# Mutating a nanobody against poly [ADP-ribose] polymerase

A leucine on a β-strand sits at the centre of this binding site, offering both a greasy side chain and a backbone open to hydrogen bonding. It belongs to a poly [ADP-ribose] polymerase from Clupeocephala, and the sequence shown may be a single domain.

Target: YQTEYCLGNTAARCSRYLKSYIMYHGTTLQNAIRIMNEGFSPSYDGMLGPGVYVTRSFEKASHYPVNSNGERLAVLKLVVRVGRVKRINYQDHPLQKTWYRYGYDTAWVPPNCGMVNSGLEENCVYDPRRITVLDVIPNNRFW

Starting nanobody: EVQLVESGGGVVQPGGSLRLSCVASRIGFRILTAAWYRQTPGNQRDWLATIFESDITLYADSVKGRFTVSRDNAKNTVYLQMNSLRPEDTALYYCRDIRYNYWGQGTLVTVSS

Co-folded model of the target and the binder:
């Protein structure tokens, strides 16, 4: 099946290596400026292991970072070349933190699969070079 | 397929100014995040400036203060204003759409006395 190459309907055909998605990343405004100039630094120990955490849900991205110490916030608008996708659709999946060692470029937690309370999707992209910044959006949600 | 089309190149004396324009060949294609590059023979394309969808701009150190990237959304056009031109600015100048990675054919700028 071709589900390993897209973030979507398992009944739909997905082009190998060609899927790109508009995604979002919530952060502080200062860190957003740094990312625009220098690129992303991977997280080391998130739910899906090392990588850059991004989502197609603007709403989810706008809630991050959770603790900002009153700093101004921003949401980065991105285009992400997802490559080979590992669907991680339940907690304690055998590849939940090791997918990148098995030839996957992105790990995907589908919406409403029971892994996260919000039901909103999450993606972890191992190689930051797959991510291109298109815009920065000021985020007033926590001011 | 979309082609970007640069225009406004030409011959100018040192210290002069030029404004380059970039448009899309297809009606309905919106240029949102765009960048300018230049290339001299035998060399890689050098990044000069980026304008994001929100009109935030970034510049290479070599052109900061002399070049300004801007857009007119009503005309779907991206501009590069080049001031205080120097002979080393002589190059072929390219516009690039960042999301889809479309390029133009380039417009030649020659700075000579």
């Amino acid at each position: 099946y071709q589900t390993e190459y897209c973030l979507g309907n398992t009944a739909a055909r997905c082009s190998r290596y060609l899927k790109s998605y508009i995604m979002y990343h919530g952060t502080t405004l200062q860190n957003a400026i740094r990312i625009m100039n220098e690129g992303f630094s991977p997280s080391y120990d998130g739910m899906l292991g090392p990588g850059v955490y991004v989502t197609r849900s603007f709403e989810k991205a706008s809630h991050y970072p959770v603790n900002s110490n009153g700093e101004r916030l921003a949401v980065l608008k991105l285009v992400v070349r997802v490559g080979r996708v590992k669907r991680i659709n339940y907690q304690d999946h055998p590849l939940q933190k090791t997918w990148y060692r098995y030839g996957y470029d992105t790990a995907w937690v589908p919406p409403n699969c029971g892994m996260v309370n919000s039901g909103l999707e999450e993606n972890c992209v191992y190689d930051p070079r797959r991510i291109t910044v298109l815009d920065v959006i000021p985020n007033n949600r926590f001011w | 397929e979309v082609q970007l089309v640069e225009s406004g190149g030409g011959v100018v004396q040192p210290g002069g100014s030029l404004r380059l324009s970039c448009v899309a060949s297809r009606i309905g294609f919106r240029i949102l995040t765009a960048a300018w590059y230049r290339q001299t023979p035998g060399n890689q394309r050098d990044w000069l400036a980026t304008i994001f969808e929100s009109d935030i701009t970034l510049y290479a150190d070599s052109v900061k203060g002399r070049f300004t990237v801007s857009r007119d959304n009503a005309k779907n056009t991206v501009y590069l204003q080049m001031n205080s031109l120097r002979p080393e600015d002589t190059a072929l100048y390219y516009c690039r759409d960042i999301r889809y990675n479309y390029w133009g054919q380039g417009t030649l700028v020659t700075v000579s006395s």

Every structure and binding effect described here is computed rather than measured. Residues are numbered sequentially along each chain, not by an antibody scheme.

In the starting model, the binder's Thr33 (CDR1) rests on that leucine, Leu134, and hydrogen-bonds to its backbone, while Arg99 (CDR3) meets target Ile22 and Leu134. In CDR2, Phe52 covers target Met36, Val133, Leu134 and Asp135. Its neighbour Glu53 forms a salt bridge with target Lys77, and Ser54 hydrogen-bonds to target Asp135. Each round mutates the parent, meaning the best design so far.

## Round 1: F52I/I56D/L58R

With F52I/I56D/L58R, the nanobody is predicted to bind worse. Besides losing the Phe52 ring, CDR2 gains charges where Ile56 touched target Val136 and Leu58 touched target Met36. Charges generally suit such nonpolar partners poorly, but the variant has no reliable pose and the three effects cannot be separated.

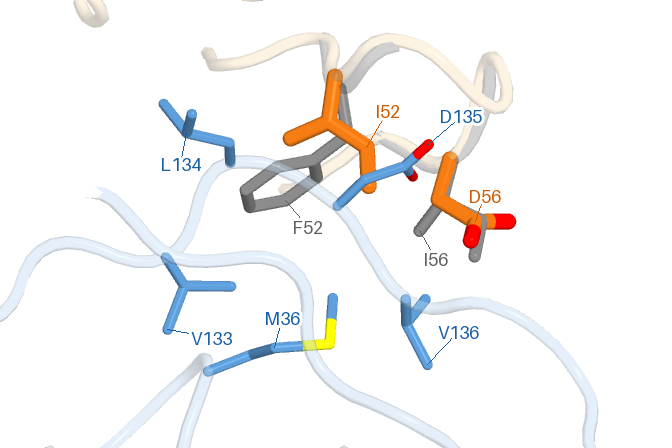
F52I and I56D are laid onto the parent's pose near target Met36 and Val133 to Val136, with old side chains gray, new ones orange and target residues blue. Each close-up shows one of several predicted models, with close polar atoms joined by dashes; some don't hold up in repeat predictions, and the text doesn't count them.

## Round 2: F52I

F52I alone also weakens predicted binding. The binder's phenylalanine spanned the target's helical Met36 and the strand around Leu134. A shorter, branched isoleucine may fail to bridge them, though its placement is uncertain.

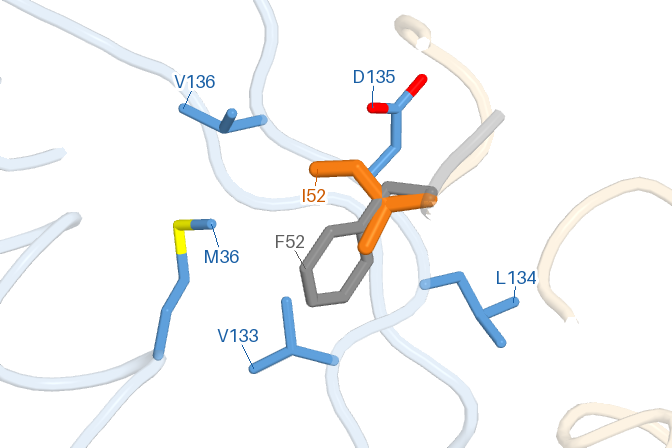
F52I is overlaid on the parent's pose beside target Met36 and Leu134.

## Round 3: F52W/I56T

The F52W/I56T variant is expected to be a weaker binder, and the model cannot place it with confidence. Tryptophan may be too bulky for the space Phe52 filled, or threonine may offer target Val136 too little nonpolar surface.

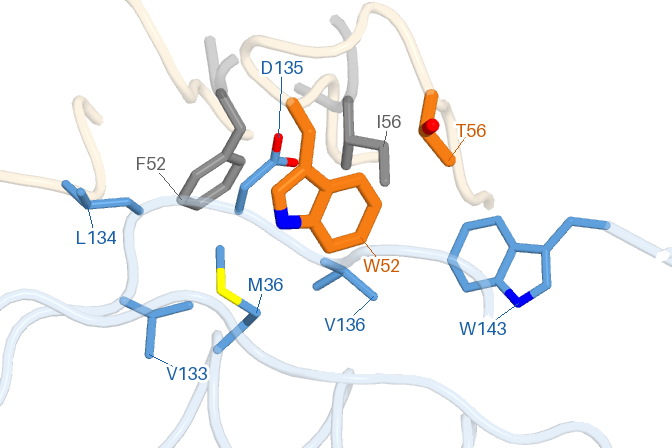
F52W and I56T appear with target Met36, Leu134, Val136 and Trp143.

## Round 4: T33V/I98S/R99W

Predicted binding is stronger with T33V/I98S/R99W, which becomes the parent. Binder Val33 still touches target Leu134 but lacks the hydroxyl that bonded to its backbone. In CDR3, Trp99 keeps target Leu134 and loses Ile22. Ile98 only grazed target Thr132 and Leu134, and Ser98 grazes just Thr132.

The nanobody also shifts: its Trp47 reaches target Met36 and Asn37, its Thr50 reaches Met36, and its Glu53 stops packing against Asp135. This new seating may explain the gain, but the round credits no single mutation.

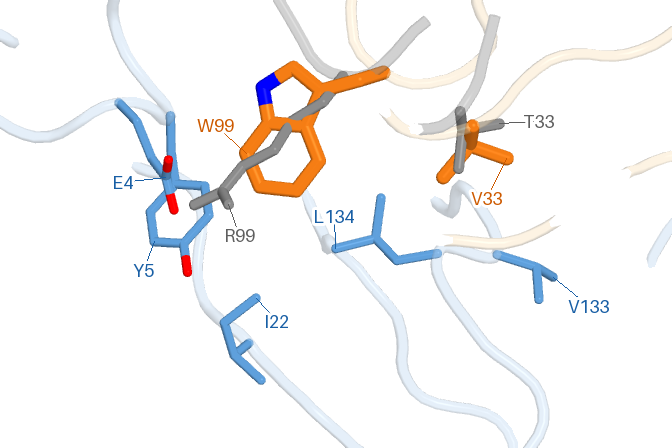
R99W and T33V are shown with target Ile22, Val133 and Leu134.

## Round 5: L58R

L58R makes the nanobody far less likely to bind, by the model. In the shifted parent, Leu58 lies against target Ile33. Arginine yields no dependable pose, plausibly because it brings a charge to a hydrophobic contact.

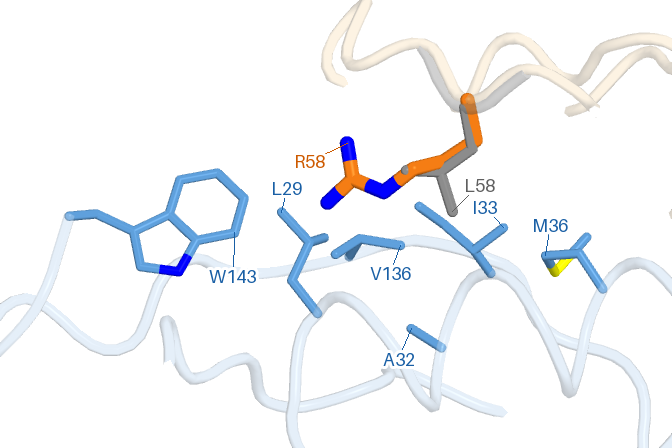
L58R is laid onto the parent's pose near target Ile33 and Met36.

## Round 6: F52I

On this parent, F52I is predicted to bind far worse. The binder's ring covered target Met36 and Val133 through Val136, and without it no clear arrangement emerges. As in round 2, hydrophobicity alone seems insufficient.

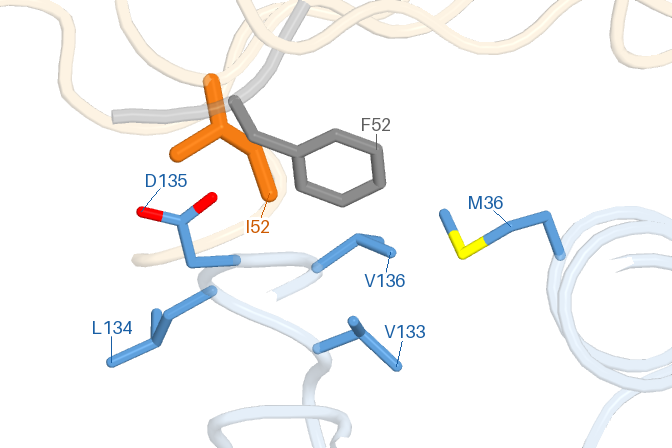
F52I is superimposed on the parent's pose by target Met36 and Val133 to Val136.

## Round 7: F52R/I56G/W99N

F52R/I56G/W99N gives much weaker predicted binding. It swaps the central ring for a charge, removes the side chain touching target Val136 and Pro138, and puts a small amide where tryptophan met target Leu134. Losing so much nonpolar surface may be why the model cannot settle on a pose.

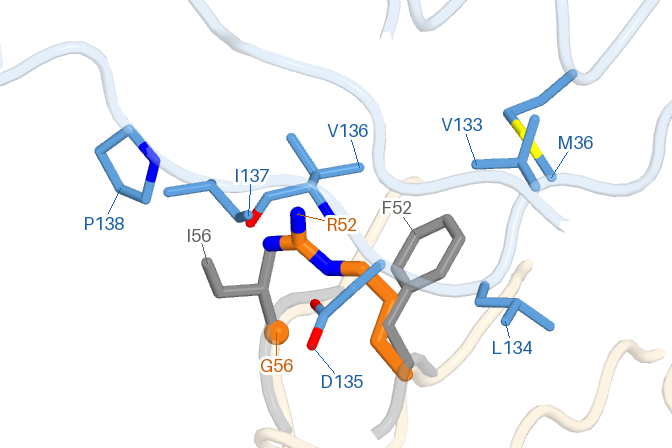
F52R and I56G are overlaid on the parent's pose with target Met36, Leu134, Val136 and Pro138.

## Round 8: F52S

The F52S mutant is expected to be a far weaker binder. Its contacts are unresolved, but a small, polar serine probably leaves bare the target patch from Met36 to the strand that phenylalanine covered.

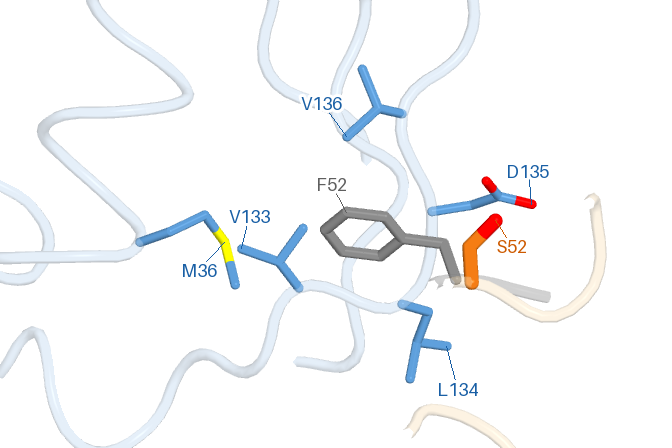
F52S is set on the parent's pose beside target Met36 and Leu134.

## Round 9: S98I

Reverting S98I makes predicted binding far weaker and leaves no trustworthy pose. Binder Ser98 only brushes target Thr132, so contacts do not explain the drop. A larger residue might reshape CDR3 or obstruct the parent's seating.

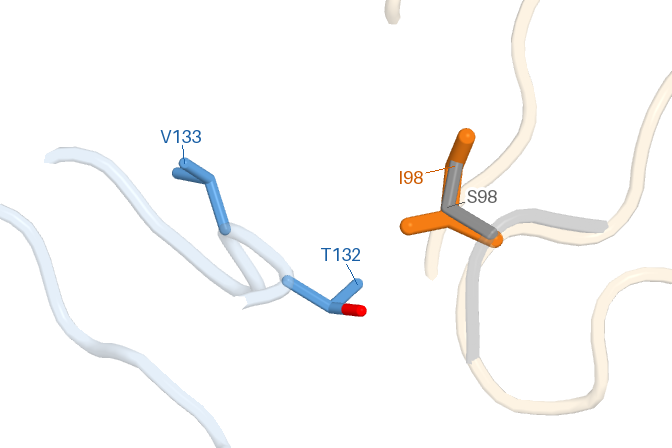
S98I is laid onto the parent's pose near target Thr132 and Val133.

## Round 10: L58F/S98I/W99R

By the model, L58F/S98I/W99R is much less likely to bind. It alters the side chains facing target Ile33, Thr132 and Leu134, and the new contacts are uncertain. S98I could account for the loss by itself, so little follows about the other two mutations.

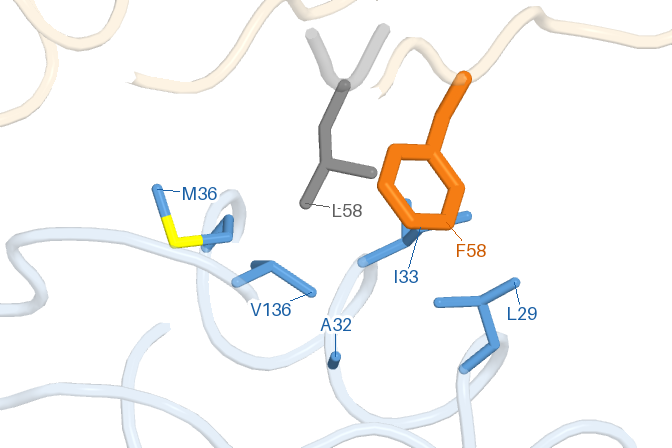
L58F appears among target Leu29, Ala32, Ile33 and Met36.

## Round 11: I56L

I56L is predicted to bind far worse. Binder Ile56 rested on target Val136 and Pro138, whereas the leucine variant cannot be reliably placed. The two residues are isomers, which suggests that branching matters, whether for packing or for the shape of CDR2.

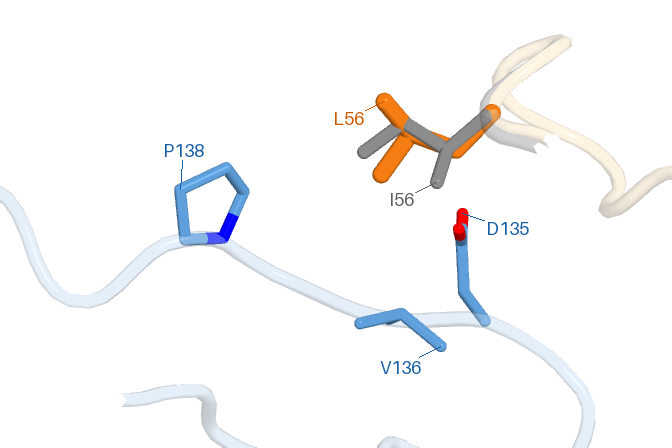
I56L is overlaid on the parent's pose by target Asp135, Val136 and Pro138.

## Round 12: F52L/W99F

With F52L/W99F, predicted binding is much weaker and the pose is undetermined. Both parent residues touched target Leu134, and both replacements remain hydrophobic. Loss of the flat ring at binder position 52 fits earlier rounds, though W99F may contribute.

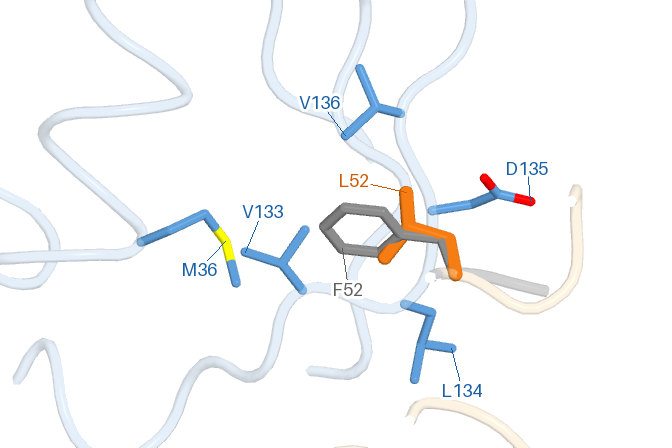
F52L is placed on the parent's pose near target Met36 and Leu134.

## Round 13: F52V/S98L

F52V/S98L is expected to give a far weaker binder. Valine shortens the side chain spanning target Met36 and the strand, while leucine adds bulk near target Thr132. Either could explain why no convincing complex is found.

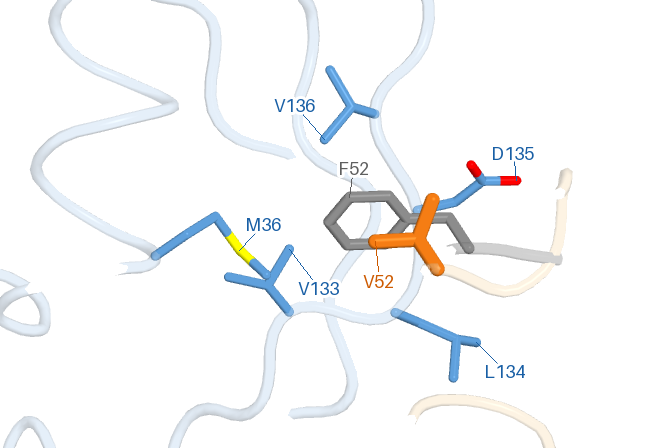
F52V is shown with target Met36 and Val133 to Val136.

## Round 14: W99R

The reversion W99R is predicted to bind better and is carried forward. Like tryptophan, binder Arg99 lies against target Leu134, so the contacts leave the gain unexplained. Arginine may pack with its aliphatic stem while keeping its charge in water. The result suggests that round 4 gained despite R99W.

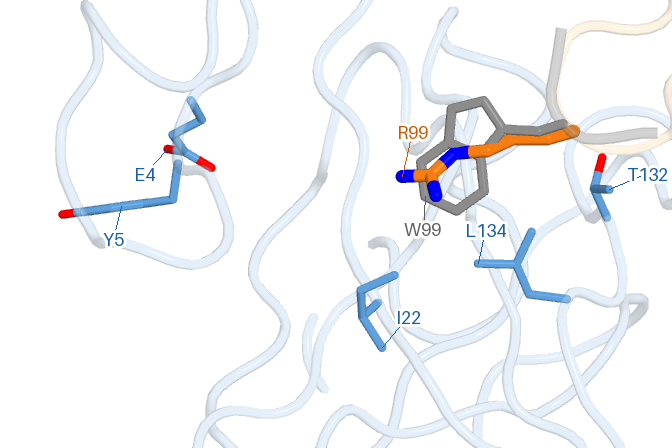
W99R appears with target Glu4, Tyr5, Ile22 and Leu134.

## Round 15: V33T/F52Y

V33T/F52Y strengthens predicted binding and becomes the parent. Binder Thr33 keeps valine's contact with target Leu134 and regains the hydrogen bond to its backbone. Tyr52 retains a ring over target Met36, Val133, Leu134 and Asp135, though not Val136.

The pose shifts again. Binder Trp47 and Thr50 leave the target helix, Leu58 meets its Met36 and Asn37, and Glu53 packs against target Asp135. The restored bond, the new ring or both may be responsible.

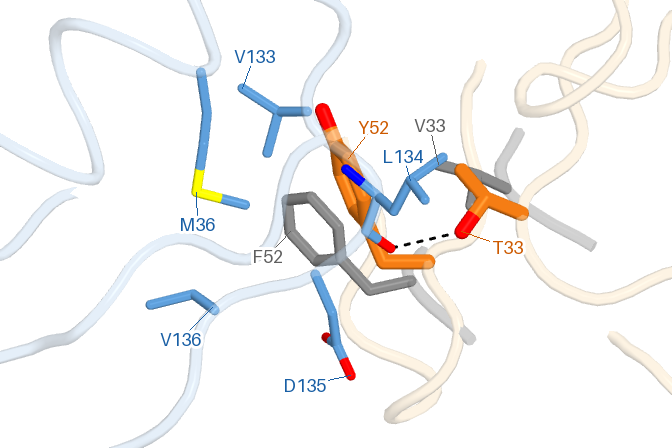
F52Y and V33T are shown beside target Met36 and Val133 to Val136.

## Round 16: S54D/L58M/R99K

S54D/L58M/R99K is predicted to bind far worse, with no credible pose. Binder Ser54 hydrogen-bonded to target Asp135, which an aspartate would probably repel. The other mutations may also disturb packing on target Met36 and Asn37, and on Ile22 and Leu134.

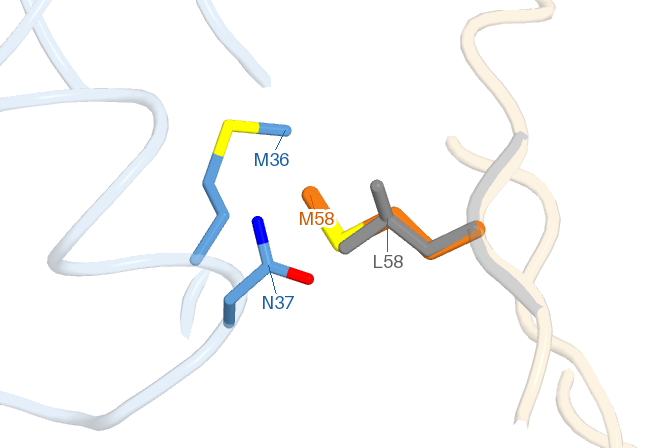
L58M is laid onto the parent's pose by target Met36 and Asn37.

## Round 17: S54Y/L58E/S98N

The model finds S54Y/L58E/S98N far less likely to bind. Its geometry is uncertain, but tyrosine may crowd target Asp135 where serine bonded, and glutamate puts a charge where leucine met target Met36 and Asn37. Asparagine also enlarges binder position 98, which only skimmed target Val79, Thr132 and Leu134.

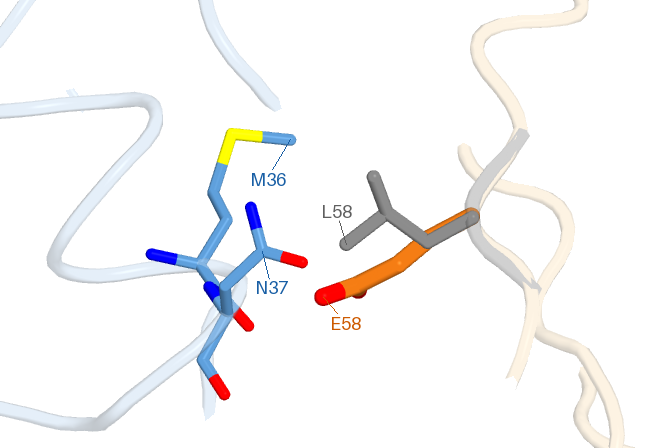
L58E is overlaid on the parent's pose near target Met36 and Asn37.

## The resulting design

The best design comes from round 15: EVQLVESGGGVVQPGGSLRLSCVASRIGFRILTAAWYRQTPGNQRDWLATIYESDITLYADSVKGRFTVSRDNAKNTVYLQMNSLRPEDTALYYCRDSRYNYWGQGTLVTVSS

Because positions 33 and 99 have reverted, it differs from the start only by F52Y/I98S. It is predicted to bind far better than the starting nanobody, with moderate confidence in the modelled interface.

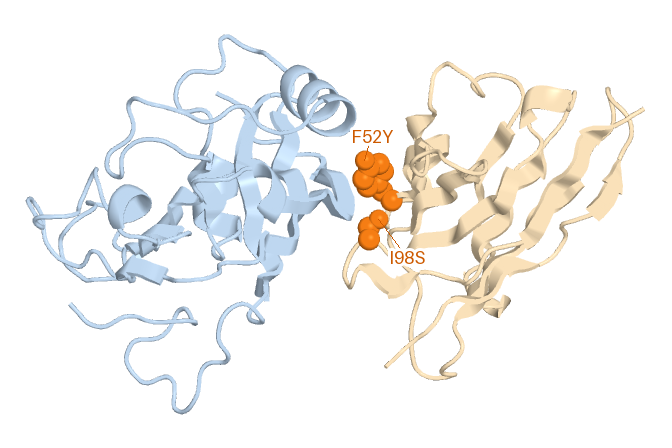
The whole final complex shows the target in pale blue and the binder in pale orange, with F52Y and I98S as orange spheres.

## What this target wants from a binder

The predictions favor a single aromatic ring at binder position 52, tyrosine or phenylalanine, bridging target Met36 and the strand around Leu134. In the best design, polar contacts surround that ring. Binder Thr33 and the Glu53 backbone bond to the backbone of target Leu134, and binder Ser54 bonds to target Asp135. Glu53 also pairs with target Lys77, despite the like charge of Asp135 nearby.

They also favor binder Leu58 against the target helix, arginine over tryptophan at 99, and a small serine at 98. Isoleucine is preferred to leucine at 56 where tested, although it is not among the final contacts.

The clearest things to avoid, each tested alone, are isoleucine or serine at 52, leucine at 56, arginine at 58 and isoleucine at 98. Acidic or bulky residues at 54 also look unfavorable for predicted binding, but that evidence comes only from combined mutations.